# Side-chain replacements in an antibody Fv against an MmcQ/YjbR family protein

The target, an MmcQ/YjbR family DNA-binding protein from Maricaulaceae: MHKDLPELIAYALTLPEASEHHPWGDIAIKVGGKKTFVFMSGGRSGTGCAITAKLPESGQAVLSVHEFASPAGYGLGKSGWVYACFEEGEDAPVELLKGWIDESWRAIAPKALVKAFSAGVQPR

The starting antibody Fv: VH: EVQLVQSGAEVKKPGASVKVSCKASGYTFTNYIISWVRQAPGQRLEWMGYINWYSGYTKYNEKFTGRVTITRDTSASTAYMELSSLRSEDTAVYYCARSPPPFFPAGDDDVIYWGQGTLVTVSS VL: DIQMTQSPSSLSASVGDRVTITCRASQDDLGLINWYQQKPGKAPKLLLYYIDTLESGVPSRFSGSGSGTDYTLTISSLQPEDFATYFCQQDDLEQWTFGGGTKVEIK

Co-folded model of the target and the binder:
Amino acid sequence: MHKDLPELIAYALTLPEASEHHPWGDIAIKVGGKKTFVFMSGGRSGTGCAITAKLPESGQAVLSVHEFASPAGYGLGKSGWVYACFEEGEDAPVELLKGWIDESWRAIAPKALVKAFSAGVQPR
Amino acid sequence: EVQLVQSGAEVKKPGASVKVSCKASGYTFTNYIISWVRQAPGQRLEWMGYINWYSGYTKYNEKFTGRVTITRDTSASTAYMELSSLRSEDTAVYYCARSPPPFFPAGDDDVIYWGQGTLVTVSS
Amino acid sequence: DIQMTQSPSSLSASVGDRVTITCRASQDDLGLINWYQQKPGKAPKLLLYYIDTLESGVPSRFSGSGSGTDYTLTISSLQPEDFATYFCQQDDLEQWTFGGGTKVEIK
Repeated sequence: MHKDLPELIAYALTLPEASEHHPWGDIAIKVGGKKTFVFMSGGRSGTGCAITAKLPESGQAVLSVHEFASPAGYGLGKSGWVYACFEEGEDAPVELLKGWIDESWRAIAPKALVKAFSAGVQPR
Repeated sequence: EVQLVQSGAEVKKPGASVKVSCKASGYTFTNYIISWVRQAPGQRLEWMGYINWYSGYTKYNEKFTGRVTITRDTSASTAYMELSSLRSEDTAVYYCARSPPPFFPAGDDDVIYWGQGTLVTVSS
Repeated sequence: DIQMTQSPSSLSASVGDRVTITCRASQDDLGLINWYQQKPGKAPKLLLYYIDTLESGVPSRFSGSGSGTDYTLTISSLQPEDFATYFCQQDDLEQWTFGGGTKVEIK
């Protein structure tokens, strides 16, 4: 497992109603046990850090700025899903990717859940 | 050109086993999903399970748990499906199919390919 | 368990007609809904994947739409070679689920 992948998985699981699932032996994190908001794997090599997330807000900018980002396959790119992969020995941009996980969760989670989570951000 | 070529038709007696092969050509198998699907006469397609080509991870339809085994031989570019304890209800055409996982970038690999099918007849 | 409800089960139409086939998924997740054409004695042929993306070489008279649990395949101007059975399929990453099929007959 790529050195940065465990941190990303752990981060995704801190989000409300997040749960871990293993389609094809890889990693999907779902909200409410039903809707996937991020995919993670070892990528084509099996030893990388690959992530696919839904980015309706930042996706176009991400795709235009970062060479590592591509539209997701299997048609998902048309709905704003973005893929990136970092090979063994390459550092993944973990803080950026946590932002992807946040955006994807907000895009997919029920609106009431997103509102409750945002309201939990207390006054200074 | 991607092709999935399956082994020939088989006639079996109840209680026997059958092993159907699915040989891939025209591309390098790396991180694809090989699914097995059957179609009894006049019936809908029925998913039996899959194997992740790279990892060897398998998942089976609960209906077939204990009777179906899916394997692959990477040196022969061949996936296998074995169904044991055959019944007359297992008479069907058996298909293999290849799909990419959603964590691949968009590309020509988005296509789902089907084998030509293998008729298995179970009769006393 | 998870089911795809497909309708109608059969239809007859003339060359040039607009044909509409519907599927209802029991669950909403990624919207990975695919459509297939199958002729007698042949393997399924992929027409559309992920709701509305045409497979290479598939004529533009085939189109897809839908969201949530309700999905539609449309043939805008039916041709004689479109005589076949059509299936929807959901890929929820845990398993594949197929519709019951719609047999399209040309008058």

The site included target loops around W24, R44 and Y74, strands carrying K30, K35, T36, F39, W81 and Y83, and helical residues L76, K78 and S79. Antibody residues are prefixed H: (heavy) or L: (light) and numbered sequentially along each chain; target residues have no prefix.

All structures and binding changes here were computed, and none was observed experimentally. Each variant was built on and compared with the template, the best design up to that point.

## H:P101H

This CDR-H3 replacement was predicted to strengthen binding. The proline had rested against W24. Histidine kept that contact, reached F39 and hydrogen-bonded to D26, while H:N31 lost its bond to the G43 backbone. A ring that can both pack and donate a hydrogen bond plausibly suited this aromatic and acidic patch. The variant became the template.

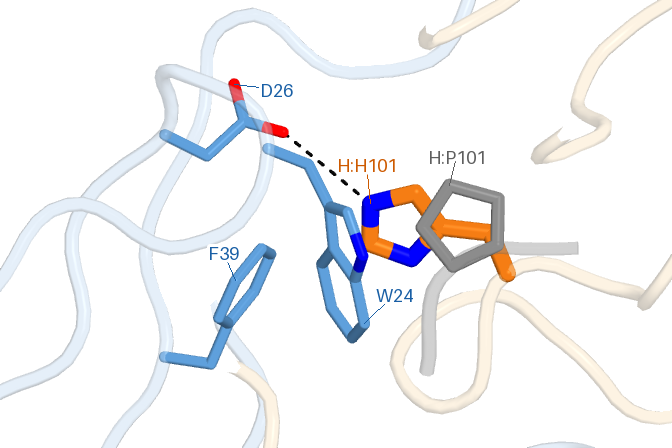
H:P101H beside W24, D26 and F39, with the old side chain in gray, the new one in orange and target residues in blue. Here and below, any dashes link polar atoms that lie close in one sampled model; some don't hold up in repeat predictions, and the text doesn't count them.

## H:Y54R and L:D28Y

The modelled interaction got stronger with this pair. In CDR-H2, arginine retained the tyrosine's hydrogen bond to the R44 backbone and its packing on S45, but dropped the bond to S45 and the packing on R44. In CDR-L1, L:Y28 lay against K35 and hydrogen-bonded to it, replacing a salt bridge.

An aromatic ring can cover a lysine's aliphatic stem, but the contacts did not clearly explain the gain or show which replacement supplied it. Both were carried forward.

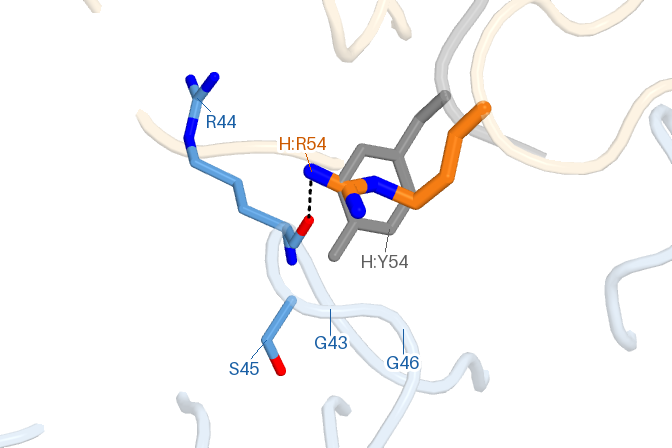
H:Y54R with target residues G43, R44, S45 and G46.

## L:Q27F and L:L30G

This CDR-L1 variant was predicted to bind worse. L:Q27 had only grazed K34, whereas L:L30 had packed against L76 and W81. Neither new residue made a lasting contact. Nearby, L:Y28 lost its hydrogen bond to K35, and L:D29 lost its K30 salt bridge and T36 backbone bond.

Glycine removes a hydrophobic side chain and adds flexibility, which may have loosened the loop, although the phenylalanine could also have contributed. The template was kept.

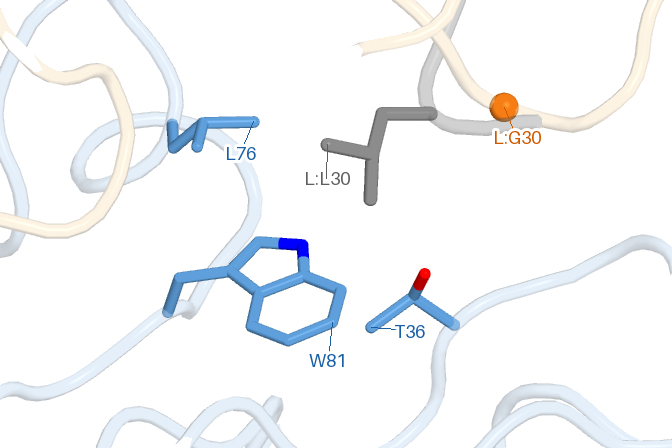
L:L30G with target residues T36, L76 and W81.

## H:D110E and L:L30R

Predicted binding weakened sharply here. In CDR-H3, the longer glutamate still touched G73 but lacked the aspartate's hydrogen bond to the Y74 backbone. L:R30 lay against K35 instead of L76 and W81, and the L:D29 salt bridge to K30 disappeared.

A positive charge seemed ill suited to a hydrophobic patch bordered by lysines, though its effect was not separated from the glutamate's. Neither replacement was retained.

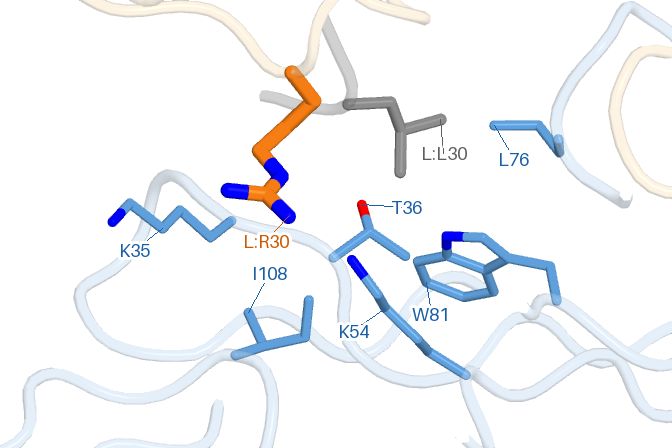
L:L30R with target residues K35, T36, K54, L76, W81 and I108.

## H:P105Y and L:L32I

These replacements left predicted binding about the same. Tyrosine preserved the CDR-H3 proline's contact with Y83 and added S70. In CDR-L1, isoleucine sat against Y74 as leucine had. Elsewhere, H:N31 left R44 and L:L30 left L76. The extra reach at H:105 brought no net benefit in this pairing, and the template stood.

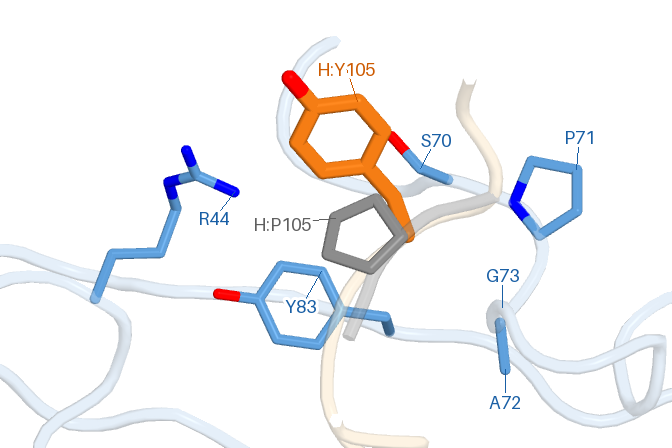
H:P105Y with target residues R44, S70, P71, A72, G73 and Y83.

## H:F104Q and H:P105A

The modelled interaction was essentially unchanged. Glutamine gave up the phenylalanine's contact with G43 but kept R44 and the backbone-to-backbone hydrogen bond with G73. Alanine still touched Y83. H:F103 lost its contacts with T52, while L:L30 and L:L93 took over from H:H101 against F39.

A main-chain bond needs no particular side chain, which may explain the tolerance at H:104. The pair was not adopted.

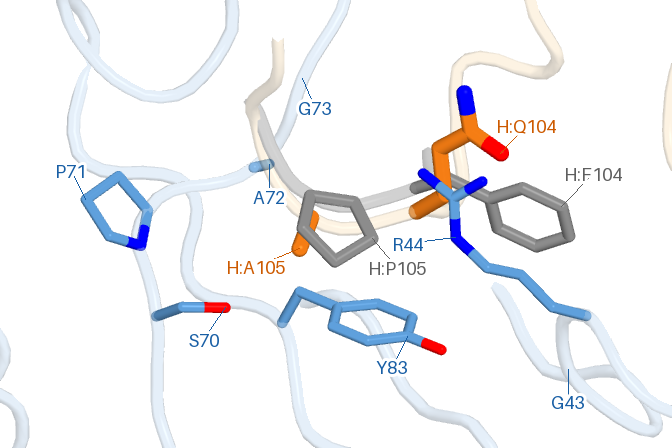
H:F104Q and H:P105A with target residues G43, R44, S70, P71, A72, G73 and Y83.

## H:Y50K and H:P105W

This combination was predicted to weaken binding. H:Y50, in CDR-H2, had packed on W24 and hydrogen-bonded to its backbone. Lysine did neither, bonding to the P23 backbone instead. Tryptophan maintained the contact with Y83, while H:F103 lost L76 and its bond to T52.

Since H:105 had accepted both small and aromatic residues, losing the ring against W24 was the likelier cause, though tryptophan's bulk was not tested alone. The template remained.

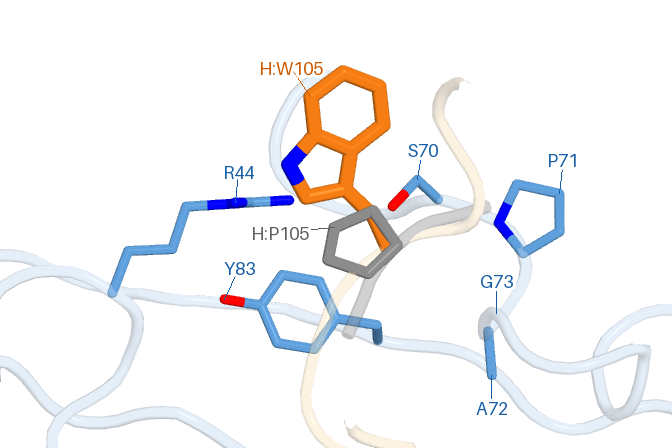
H:P105W with target residues R44, S70, P71, A72, G73 and Y83.

## H:N31K and L:Y50I

The variant carrying these two was predicted to bind worse. In CDR-H1, lysine only brushed R44, where asparagine had packed. In CDR-L2, the tyrosine had covered G75, L76 and S79 and hydrogen-bonded to S79; isoleucine reached only G75.

Isoleucine lacks both the broad ring and the hydroxyl, and lysine put a like charge near R44. Either could have mattered, and both were dropped.

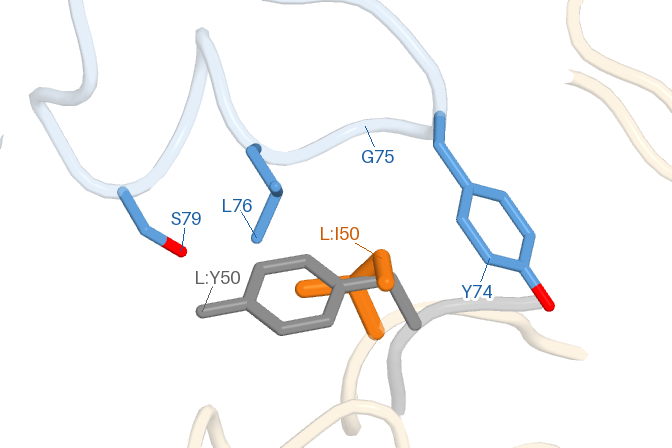
L:Y50I with target residues Y74, G75, L76 and S79.

## H:I33E and L:D29S

The modelled interaction got much weaker. L:D29 had formed a salt bridge with K30, packed on K35 and T36, and hydrogen-bonded to both the backbone and side chain of T36. Serine held none of these steadily, presumably because it is shorter and uncharged.

H:E33, in CDR-H1, still touched W24 but put a charge where isoleucine had offered a nonpolar surface. H:N52 also lost its bond to the W24 backbone. The template was unchanged.

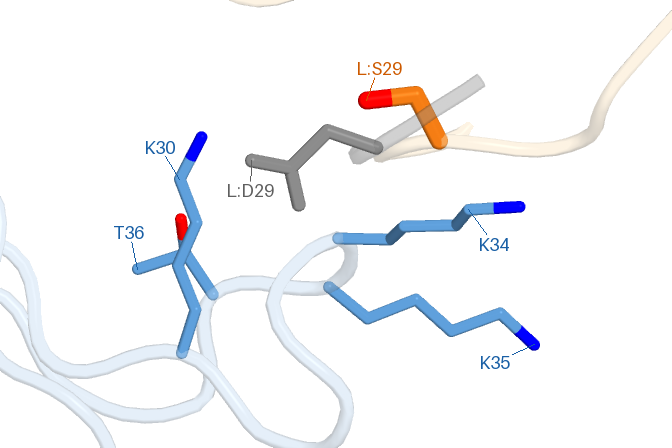
L:D29S with target residues K30, K34, K35 and T36.

## H:P105M and L:L30V

Predicted binding hardly moved with this pair. Methionine left Y83 and only skimmed G73, again suggesting that H:105 was permissive. Valine kept the leucine's contact with W81 and exchanged L76 for F39. Unlike glycine or arginine, it stayed on the hydrophobic patch, which probably explained its acceptance. The variant did not displace the template.

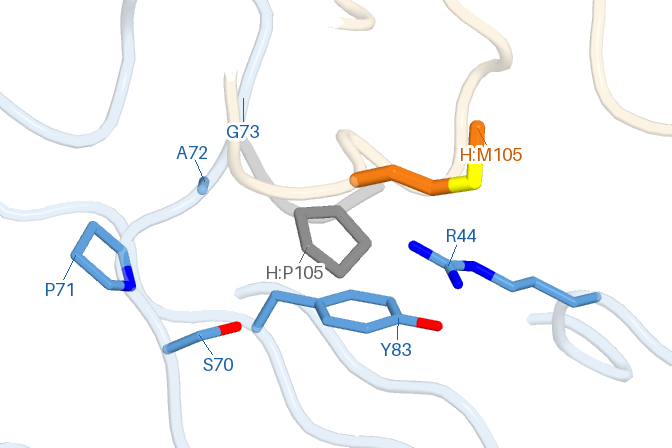
H:P105M with target residues R44, S70, P71, A72, G73 and Y83.

## L:L30N and L:E94Y

This variant was predicted to bind far worse. The polar asparagine made no stable contact where leucine had met L76 and W81. In CDR-L3, tyrosine gave up the glutamate's salt bridge with K30 and lay against Y74 in a changed pose. H:H101 lost W24 and F39, and H:P102 lost Y74.

Removing a hydrophobic contact and a charge pair together may have unseated the Fv. Neither replacement was carried forward.

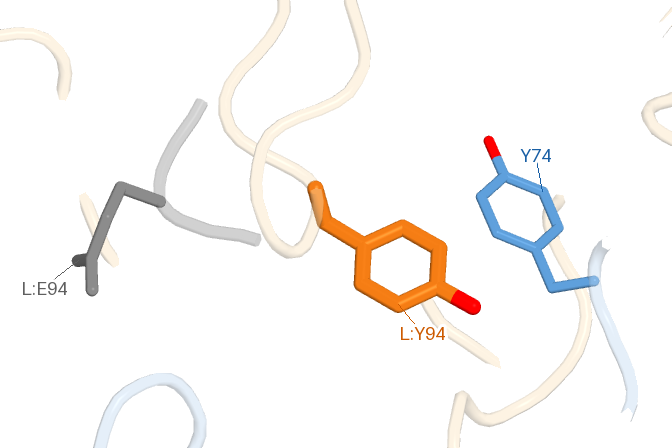
L:E94Y with target residue Y74, the old binder laid onto the new pose.

## L:D29L

On its own, this replacement was predicted to weaken binding greatly. Leucine is close to aspartate in size but has no carboxylate, and it kept none of the contacts with K30, K35 or T36. Its neighbours also let go: L:Y28 lost its bond to K35, and L:L30 left L76 and W81.

Together with the serine variant, this suggested that the carboxylate anchored CDR-L1. The template kept its aspartate.

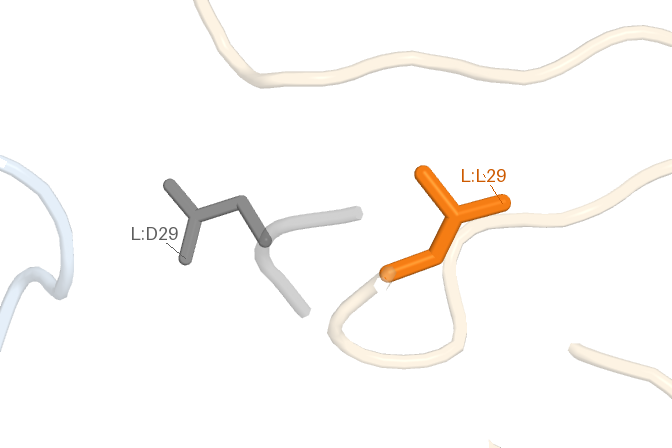
L:D29L with the old binder laid onto the new pose and no target residue near enough to draw.

## H:F103P and L:L32F

The modelled interaction got stronger with these replacements. H:F103 had touched W24, F39, T52, L76 and W81, with a backbone hydrogen bond to T52. Proline lost that bond and settled against the strands at F39, M40, S41, A50, I51 and Y83, while H:P102 gained F39 and L76. L:F32 kept the leucine's contact with Y74 and added L76.

A compact, rigid proline may have seated CDR-H3 more snugly, and the larger ring at L:32 may have filled space beside it. Their contributions were not separated, and both entered the template.

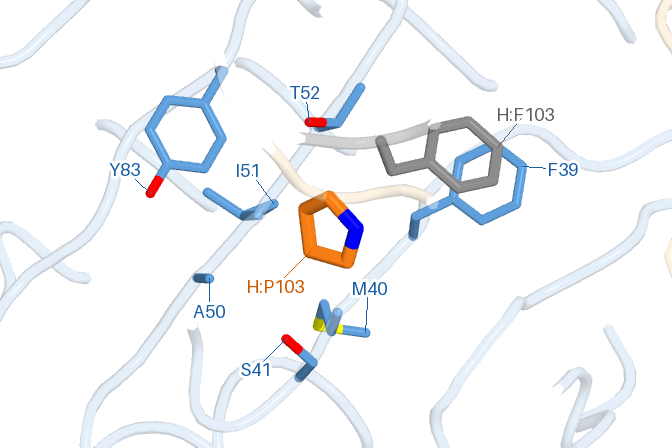
H:F103P with target residues F39, M40, S41, A50, I51, T52 and Y83.

## H:H101P and H:P103F

Restoring these two starting residues was predicted to make binding much worse. H:P101 touched W24, as the histidine had; the histidine's bond to D26 was already absent from this template. H:F103 regained the T52 bond and kept F39 and S41, but left M40, A50, I51 and Y83. H:P102 lost F39 and L76.

L:F32 was still present, so it could not sustain the improvement alone. The loss pointed to the fit of CDR-H3, without distinguishing the two positions. The template was retained.

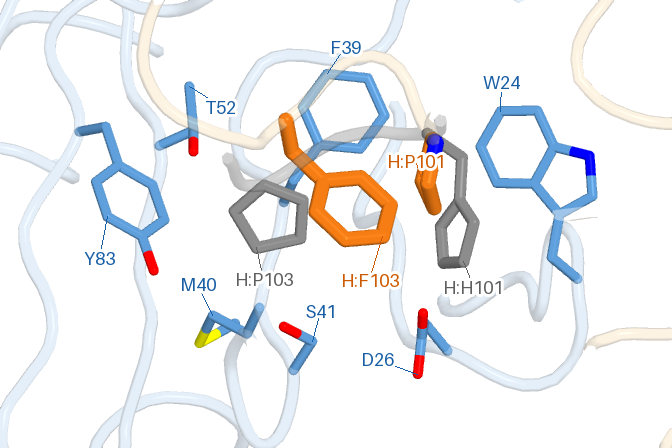
H:P103F and H:H101P with target residues W24, D26, F39, M40, S41, T52 and Y83.

## The best design

The best design carried H:Y54R, H:P101H, H:F103P, L:D28Y and L:L32F. It was predicted to bind far better than the starting Fv, with a confidently modelled interface.

Its sequence: VH: EVQLVQSGAEVKKPGASVKVSCKASGYTFTNYIISWVRQAPGQRLEWMGYINWRSGYTKYNEKFTGRVTITRDTSASTAYMELSSLRSEDTAVYYCARSPHPPFPAGDDDVIYWGQGTLVTVSS VL: DIQMTQSPSSLSASVGDRVTITCRASQYDLGFINWYQQKPGKAPKLLLYYIDTLESGVPSRFSGSGSGTDYTLTISSLQPEDFATYFCQQDDLEQWTFGGGTKVEIK

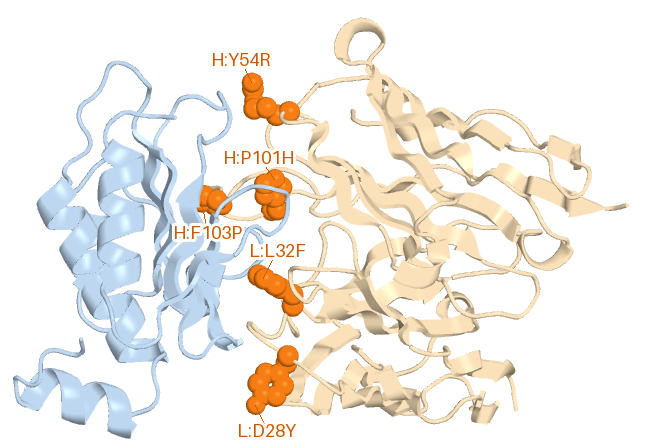
The whole final complex, with the target in pale blue, the binder in pale orange and side chains that differ from the start as orange spheres.

## What this target wants from a binder

The predictions favored a compact CDR-H3, with histidine at H:101 beside W24 and prolines at H:102 and H:103 against the surface around F39. They also favored keeping tyrosine at H:50 and isoleucine at H:33 against W24.

On the light chain, the clearest preference was aspartate at L:29, facing K30 and T36. Beside it, L:30 suited a nonpolar residue such as leucine or valine against W81. The best design placed aromatic rings at L:32 and L:50 over the Y74 to S79 stretch, with the L:Y50 hydroxyl bonded to S79.

H:104 and H:105 tolerated variety without predicted gain. H:R54 and L:Y28 helped as a pair, although L:Y28 was not among the final contacts.

The predictions argued most directly against removing the L:29 carboxylate. On evidence from paired replacements, they also disfavored glycine, polar or charged residues at L:30, new charges beside W24, loss of L:E94, and reverting the CDR-H3 histidine and proline together.